The target is the stress-response A/B barrel domain-containing protein from Acrasis kona.

Target sequence: MKFVLYLLLLCAAALCVERGQLQHIVLFKYKETTTQDQKFKMMKGLVNLKDRCTKPDGKKYILAASAGLQNSGEKFDKGLEQGFVLTFSNSYDRDYFVGLNKTAPYDRVHQDYIKEVSQLVSDVLVFDFNVLLN

Starting antibody Fv, numbered sequentially along each chain: VH: EVKLVESGGGLVKPGGSLKLSCAASGFDFSKYTMSWVRQTPEKRLEWVVSIASPGRIDYLDSVKGRFTVSRDNARNILYLQMTSLRSEDTAMYFCARAKFLVIYLGLDFEVWGAGTSVTVSS VL: DVLMTQTPLSLPVSLGDQASISCRSSQTLDEDDDDADLDWFLQKPGQSPKLLIYKVSNRESGVPDRFSGSGSGTDFTLKISRVEAEDLGVYYCFQSEEYPYTFGGGTKLEIK

Co-folded model of the target and the binder:
């Protein structure tokens, strides 16, 4: 029972990403003055946006959110410390999340998060792609 | 040394055109939102336009269709092409850089140039 | 448009006085728990504006601790605990929370 349920959850997670969906990858590097507690708060905060962010109609639109610490020993990390993957149905939902500008509709819950983390980071990498192969 | 240097201002007749430039140095230009802010002869400050990327530009309504902002990230230059100039466009034009990286929409102008003067007069 | 109203327009002081400058917005700038994108600038005669305070209460690097910002909603205040000669000039508040982004009309801090 437990093994079968665990295997099903692993298979579902591995196969949840569908062709046409958009993967939004974010990597943070923090300032030397940023504390470990602040870093953890920011990691939790970004993942929690999946549950907090809604469109104007009140519907949630972030399909998946995950985060972790950089642990590759290959030395191609460029000093980036935390990684995040957010999944959107399409580019319109991604554009609402990130904000094109303040004249277009955008997610204020996400912008409030960005106000906080912007004081703590020294570098960010963002890399987006639509899933073409799976 | 972080620095912004504007140029291209001058005297122009109503309906005329000018192209302003802002040379940036001492920071990774491509990672910041850049803006033009103007100061009228009455000393009022007015935000004019901000550009994070070609697809992320905000214009003040009164300049839309007349002003075009662009940036050359390879040369670290911000431009403002002004056309159909009016007397109310008379101002000192400042180049400004945001405090935070482009992922943040707030502007918090941390770095300013000395400005370049534009006078629109017959 | 968000109208930013500064008071007073002119603030004569003696050196060493405390000074207080008000900035009021025509609508609430921050409906969440985070600080608004409300900044304070000082422009000294013949110079460009200089950032003093960002996000309501955060001092920019190199700004003396005699400067403090506070406020929320529609009412924001810049205080100078002991005015010095280098503090003289025109102070502007600025909001970049709502398009179009707008400055206050300025407050001139000058010697009595």
């Amino acid at each position: 029972m437990k093994f079968v349920l665990y295997l099903l959850l692993l298979c579902a997670a591995a196969l949840c990403v569908e062709r046409g969906q958009l993967q939004h990858i974010v990597l943070f590097k923090y300032k030397e003055t940023t504390t470990q507690d602040q870093k953890f708060k920011m990691m939790k905060g970004l993942v929690n946006l999946k549950d907090r962010c809604t469109k104007p109609d009140g519907k949630k639109y972030i399909l998946a959110a995950s985060a972790g610490l950089q642990n590759s020993g290959e030395k191609f990390d460029k000093g980036l410390e935390q990684g995040f993957v957010l999944t959107f149905s399409n580019s319109y939902d991604r554009d609402y999340f990130v904000g094109l500008n303040k004249t277009a509709p955008y997610d204020r819950v996400h912008q409030d998060y960005i106000k906080e983390v912007s004081q703590l980071v020294s570098d960010v990498l963002v890399f987006d792609f639509n899933v073409l192969l799976n | 040394e972080v620095k912004l240097v504007e140029s291209g201002g001058g005297l122009v007749k109503p309906g005329g055109s000018l192209k302003l430039s802002c040379a940036a140095s001492g920071f990774d230009f491509s990672k910041y939102t850049m803006s033009w802010v103007r100061q009228t002869p009455e000393k009022r400050l007015e935000w004019v336009v901000s550009i994070a990327s070609p697809g992320r530009i905000d214009y003040l309504d009164s300049v839309k269709g007349r002003f075009t902002v662009s940036r050359d990230n390879a040369r670290n230059i911000l431009y403002l092409q002004m056309t159909s100039l009016r007397s109310e466009d008379t101002a000192m034009y400042f180049c400004a850089r945001a405090k935070f990286l482009v992922i943040y929409l707030g502007l918090d102008f941390e770095v300013w140039g000395a400005g370049t003067s534009v006078t629109v007069s017959s | 448009d968000v109208l930013m109203t500064q008071t007073p327009l002119s603030l004569p002081v003696s050196l060493g006085d405390q000074a207080s400058i008000s900035c009021r917005s025509s609508q609430t700038l921050d409906e969440d728990d985070d600080d608004a994108d409300l900044d304070w600038f000082l422009q000294k005669p013949g110079q460009s504006p200089k950032l003093l305070i960002y996000k309501v209460s955060n001092r920019e690097s190199g700004v003396p601790d005699r400067f403090s910002g506070s406020g929320s909603g529609t009412d924001f205040t810049l205080k100078i605990s002991r005015v010095e000669a280098e503090d003289l000039g025109v102070y502007y508040c600025f909001q970049s929370e709502e398009y179009p982004y707008t400055f206050g009309g300025g407050t001139k801090l000058e010697i009595k």

All structures and binding changes here are computed predictions, not measurements.

## Candidate 1

Q: With heavy-chain phenylalanine 100 to leucine and light-chain glutamate 97 to aspartate, is the antibody expected to keep, gain or lose binding?

A: It is predicted to lose heavily. Originally, Phe100 in CDR-H3 rests against target Ser118 and Gln119, while Glu97 in CDR-L3 forms salt bridges with target Arg108 and Lys115. Smaller replacements may not reach, but no reliable pose emerges to show which matters.

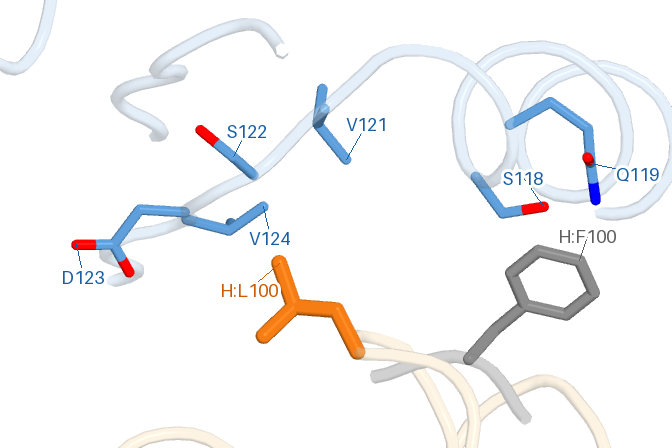
Heavy-chain phenylalanine 100 (gray) to leucine (orange), with target residues including Ser118 and Gln119 in blue. Only one of the repeated predictions is pictured each time, with dashes for its possible hydrogen bonds; some don't hold up in repeat predictions, and the text doesn't count them.

## Candidate 2

Q: Could heavy-chain arginine 56 to tryptophan boost binding?

A: No, predicted binding falls sharply. Arg56 in CDR-H2 touches target Leu100 and hydrogen-bonds to its backbone. With tryptophan the antibody cannot be placed confidently, suggesting that a rigid ring cannot replace this flexible donor.

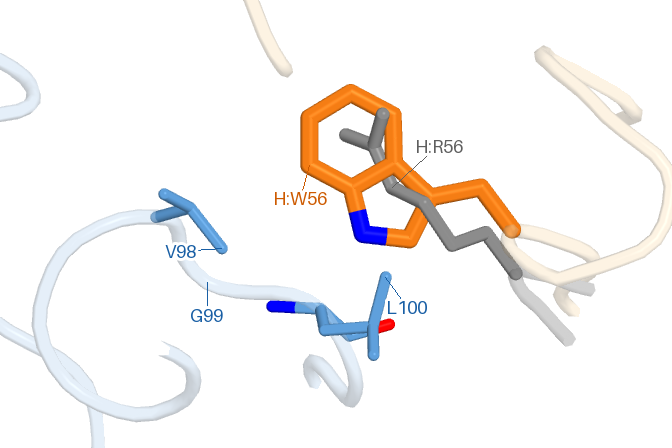
Heavy-chain arginine 56 to tryptophan, near target Val98, Gly99 and Leu100.

## Candidate 3

Q: How does heavy-chain aspartate 58 to valine with leucine 105 to threonine compare with the starting design?

A: Its predicted affinity falls short. Val58 gives up aspartate's contact with target Asn101. In CDR-H3, Leu105 nestles among target Gly99, Lys102, Tyr106 and Gln111, whereas the smaller threonine touches only Leu100 and Lys102. Its new hydrogen bond to that lysine apparently cannot compensate.

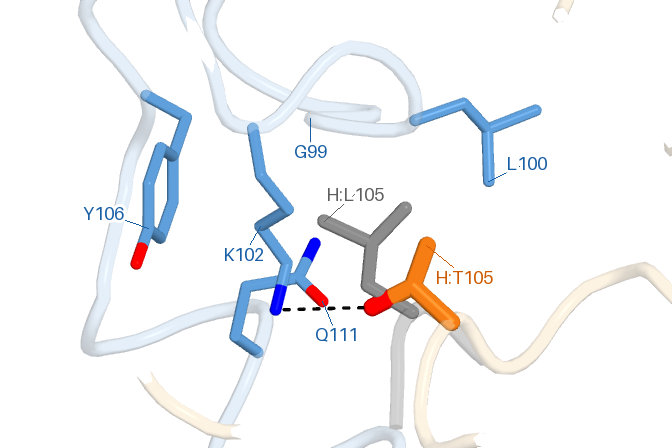
Heavy-chain leucine 105 to threonine, near target Lys102, Tyr106 and Gln111.

## Candidate 4

Q: How would heavy-chain glycine 55 to arginine and light-chain aspartate 35 to asparagine change engagement with the target?

A: They strengthen modelled engagement, and both are kept. Where glycine made no lasting contact, Arg55 in CDR-H2 forms a salt bridge with target Asp95, though near the like-charged Arg94. In CDR-L1, position 35 goes from grazing target Lys115 to a backbone hydrogen bond with it, and light-chain Asp30 gains a salt bridge to the same lysine. Either mutation could be responsible.

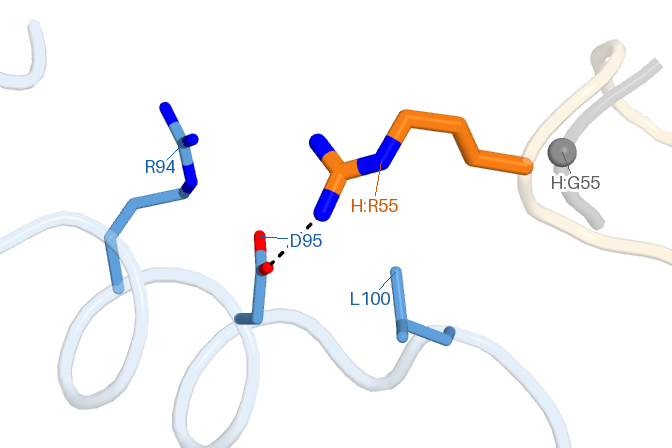
Heavy-chain glycine 55 to arginine, near target Arg94 and Asp95.

## Candidate 5

Q: Does heavy-chain phenylalanine 100 to asparagine push affinity up or down?

A: Neither, the prediction suggests, and it is not kept. Asparagine still touches target Ser118 but leaves Gln119, and heavy-chain Tyr104 loses contact with that serine. The aromatic ring at position 100 seems dispensable.

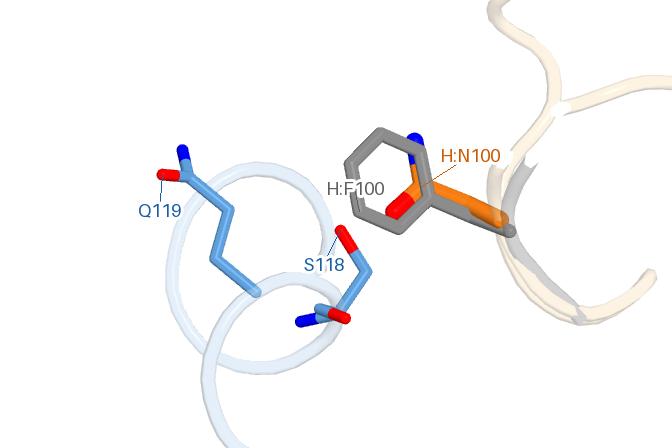
Heavy-chain phenylalanine 100 to asparagine, near target Ser118 and Gln119.

## Candidate 6

Q: If heavy-chain phenylalanine 100 to histidine and light-chain aspartate 30 to asparagine were the only differences from the best design so far, would binding remain the same?

A: No, it is predicted to increase, and both carry forward. His100 retains target Ser118 but not Gln119. Light-chain Asp30 paired with target Lys115 but sat beside the negative Asp112. Neutral Asn30 instead hydrogen-bonds to Asp112, as light-chain Asn35 now does. Relieving that repulsion plausibly outweighs the bonds lost, although histidine may contribute.

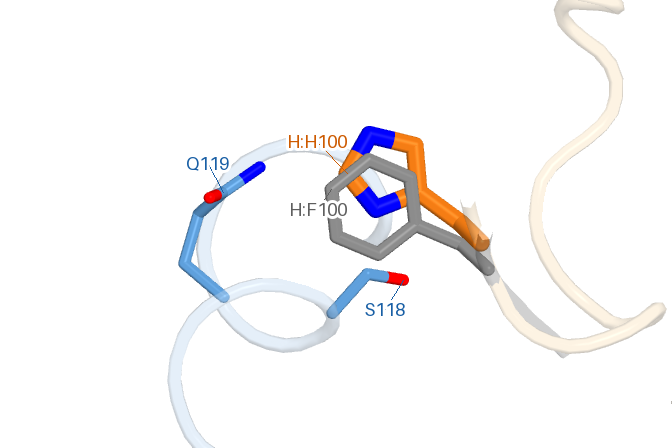
Heavy-chain phenylalanine 100 to histidine, near target Ser118 and Gln119.

## Candidate 7

Q: With light-chain aspartate 34 to glutamate and tyrosine 99 to phenylalanine, is binding kept, gained or lost?

A: It is expected to stay about level, and neither mutation is adopted. Neither acid at position 34 steadily engages the target. Both rings at position 99 lie against target Thr103, so the hydroxyl appears unnecessary.

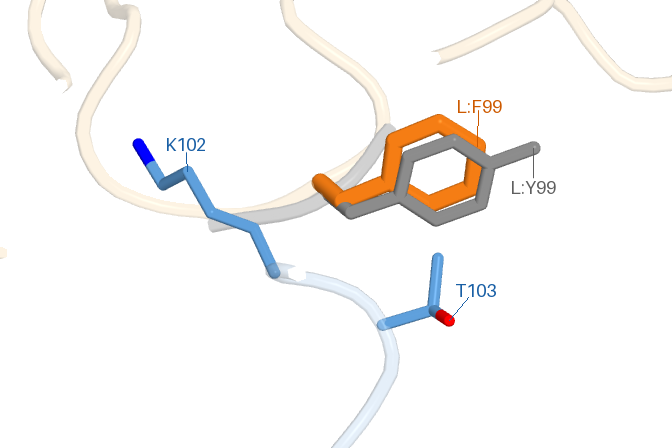
Light-chain tyrosine 99 to phenylalanine, near target Lys102 and Thr103.

## Candidate 8

Q: Could light-chain asparagine 30 to glycine boost binding?

A: No, it reduces predicted binding. Removing the amide removes its hydrogen bond to target Asp112, and light-chain Asn35 loses its bond there too. Glycine may also loosen CDR-L1. Merely being uncharged seems insufficient here.

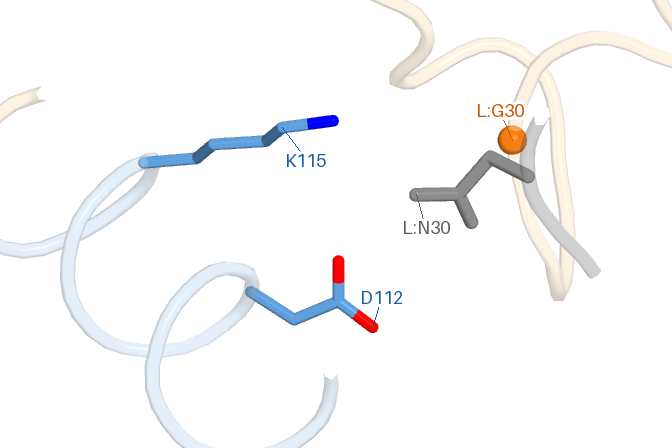
Light-chain asparagine 30 to glycine, near target Asp112 and Lys115.

## Candidate 9

Q: How does heavy-chain lysine 31 to isoleucine with tyrosine 104 to phenylalanine compare with the best design so far?

A: It falls far short in predicted affinity. Lys31 in CDR-H1 forms a salt bridge with target Asp123, and Tyr104 in CDR-H3 lies along target Ile114, Lys115 and Ser118. The mutations remove a charge and a hydroxyl, and without a trustworthy pose either loss could explain the result.

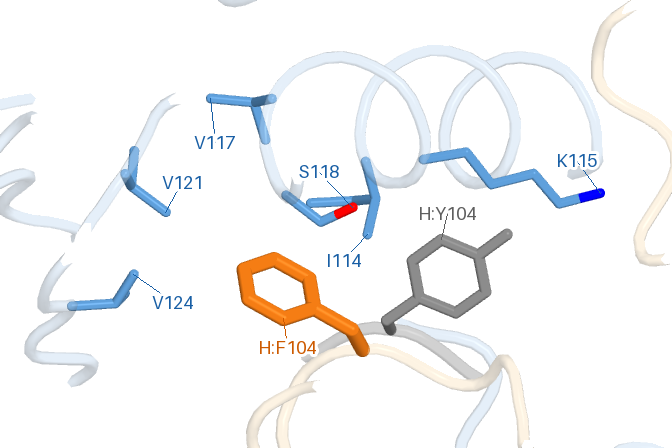
Heavy-chain tyrosine 104 to phenylalanine, near target Ile114, Lys115 and Ser118.

## Candidate 10

Q: How would heavy-chain valine 102 to alanine change engagement?

A: It strengthens predicted engagement and is kept. Neither residue holds a stable contact with the target, so contacts do not explain the gain. Perhaps a smaller side chain lets CDR-H3 settle more easily.

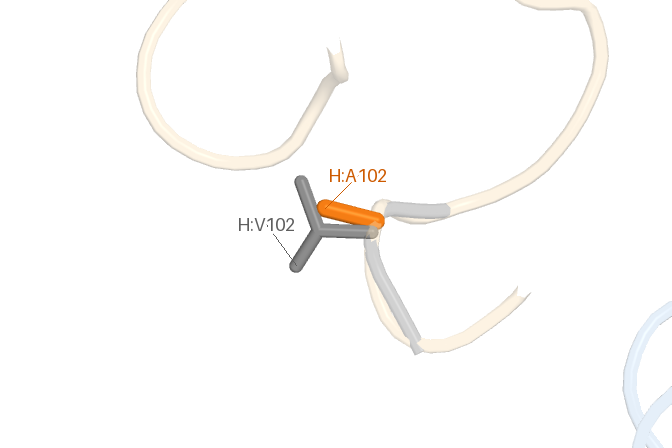
Heavy-chain valine 102 to alanine, with no target residue close enough to draw.

## Candidate 11

Q: Do heavy-chain arginine 55 to tyrosine and leucine 105 to phenylalanine push affinity up or down?

A: Down, by prediction. Tyr55 removes the like charge near target Arg94 but only brushes Leu100. Phe105 touches the same target residues as leucine. The contacts offer no clear cause, though the ring may fit less comfortably.

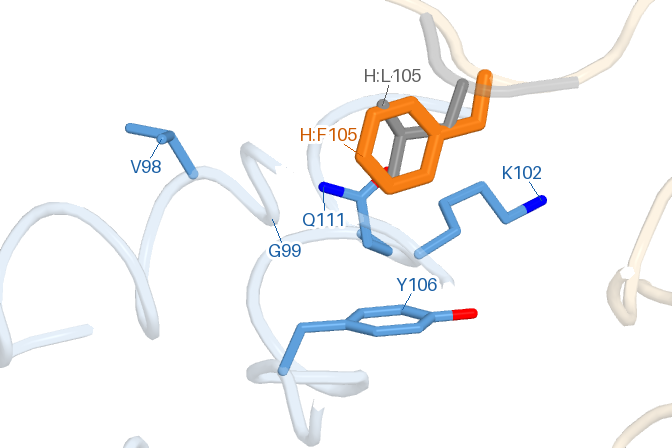
Heavy-chain leucine 105 to phenylalanine, near target Gly99, Lys102, Tyr106 and Gln111.

## Candidate 12

Q: If heavy-chain isoleucine 103 to tyrosine and light-chain serine 96 to tryptophan were the only changes, would binding remain the same?

A: No, computed binding decreases greatly. Tyr103 adds target Phe28 and Val126 to isoleucine's partners, Ile114 and Val124. Trp96 keeps serine's backbone hydrogen bond to target Lys102 and also presses against it. However, light-chain Asn30 and Glu97 lose hydrogen bonds to target Asp112 and Tyr106, respectively, suggesting that the added bulk shifts the interface.

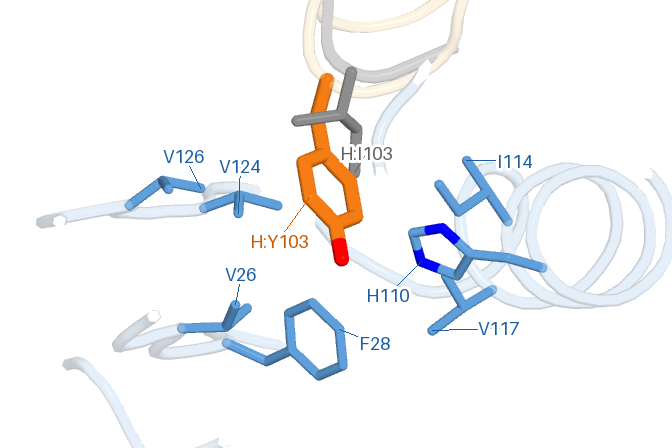
Heavy-chain isoleucine 103 to tyrosine, near target Phe28, Ile114, Val124 and Val126.

## Candidate 13

Q: Is light-chain serine 96 to asparagine expected to keep, gain or lose binding?

A: It is expected to lose binding. The backbone bond to target Lys102 survives, but light-chain Glu97 again loses its bond to target Tyr106, and heavy-chain Arg56 switches backbone partners. As with tryptophan, a larger residue may disturb CDR-L3.

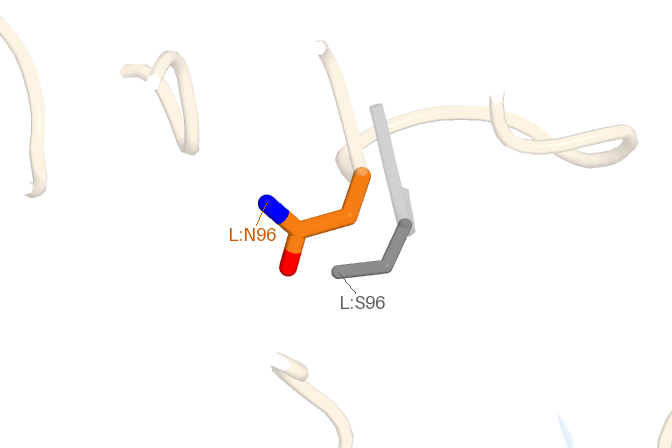
Light-chain serine 96 to asparagine, with no target residue close enough to draw.

## Candidate 14

Q: Could heavy-chain leucine 105 to aspartate and light-chain leucine 29 to valine boost binding?

A: No, modelled binding drops steeply. Asp105 gains a salt bridge with target Lys102 but abandons Gly99, Tyr106 and Gln111. Val29 loses leucine's faint touch on target Arg108, and light-chain Asn30 and Asn35 both release target Asp112. The new charge pair seems a poor trade.

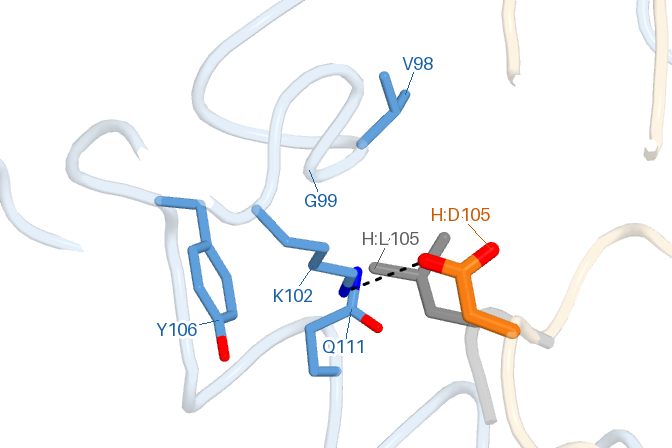
Heavy-chain leucine 105 to aspartate, near target Lys102, Tyr106 and Gln111.

## Candidate 15

Q: How does heavy-chain lysine 31 to tryptophan with histidine 100 to glutamine compare with the best design so far?

A: Its predicted affinity is far lower. Gln100 hydrogen-bonds to target Ser118, which histidine simply touched. Trp31 still meets target Asp123 but cannot form the salt bridge, and heavy-chain Leu101 and Ile103 slip off target Asp123 and Val124. Since position 100 tolerated asparagine, losing lysine is the likelier cause.

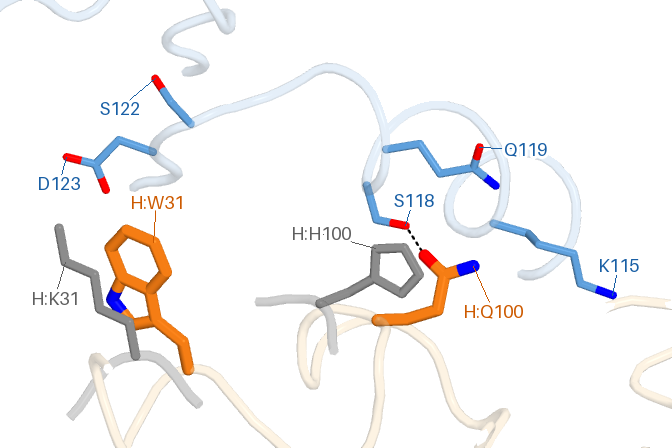
Heavy-chain lysine 31 to tryptophan and histidine 100 to glutamine, near target Ser118 and Asp123.

## What the predictions favor

Candidate 10 is the overall best, with far better predicted binding than the start. It carries heavy-chain Arg55, His100 and Ala102, and light-chain Asn30 and Asn35.

Final sequence: VH: EVKLVESGGGLVKPGGSLKLSCAASGFDFSKYTMSWVRQTPEKRLEWVVSIASPRRIDYLDSVKGRFTVSRDNARNILYLQMTSLRSEDTAMYFCARAKHLAIYLGLDFEVWGAGTSVTVSS VL: DVLMTQTPLSLPVSLGDQASISCRSSQTLNEDDDNADLDWFLQKPGQSPKLLIYKVSNRESGVPDRFSGSGSGTDFTLKISRVEAEDLGVYYCFQSEEYPYTFGGGTKLEIK

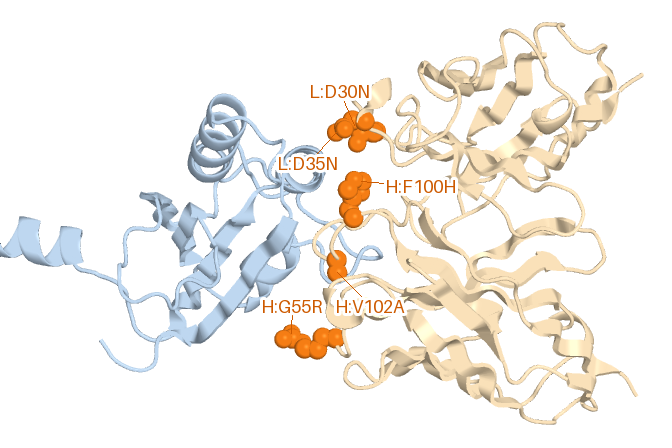
The final complex, with the target pale blue, the binder pale orange and mutated side chains as orange spheres.

On the heavy chain, the predictions favor a positive Lys31 opposite target Asp123 and a flexible donor, Arg56, beside target Leu100. In CDR-H3, they favor aliphatic Ile103 and Leu105 flanking Tyr104 against the target's helix, although these three were only changed alongside other mutations. Small alanine suits position 102, and position 100 need not be aromatic.

On the light chain, they favor neutral amides at positions 30 and 35 facing target Asp112, and a small Ser96. Light-chain Glu97 and Glu98 supply negative charge to target Arg108, with Glu97 also reaching target Lys115.

They discourage removing the charge at heavy-chain position 31, swapping in bulky rings, and trading heavy-chain Leu105's packing for a polar bond. New contacts appear to count for little when they displace important existing ones.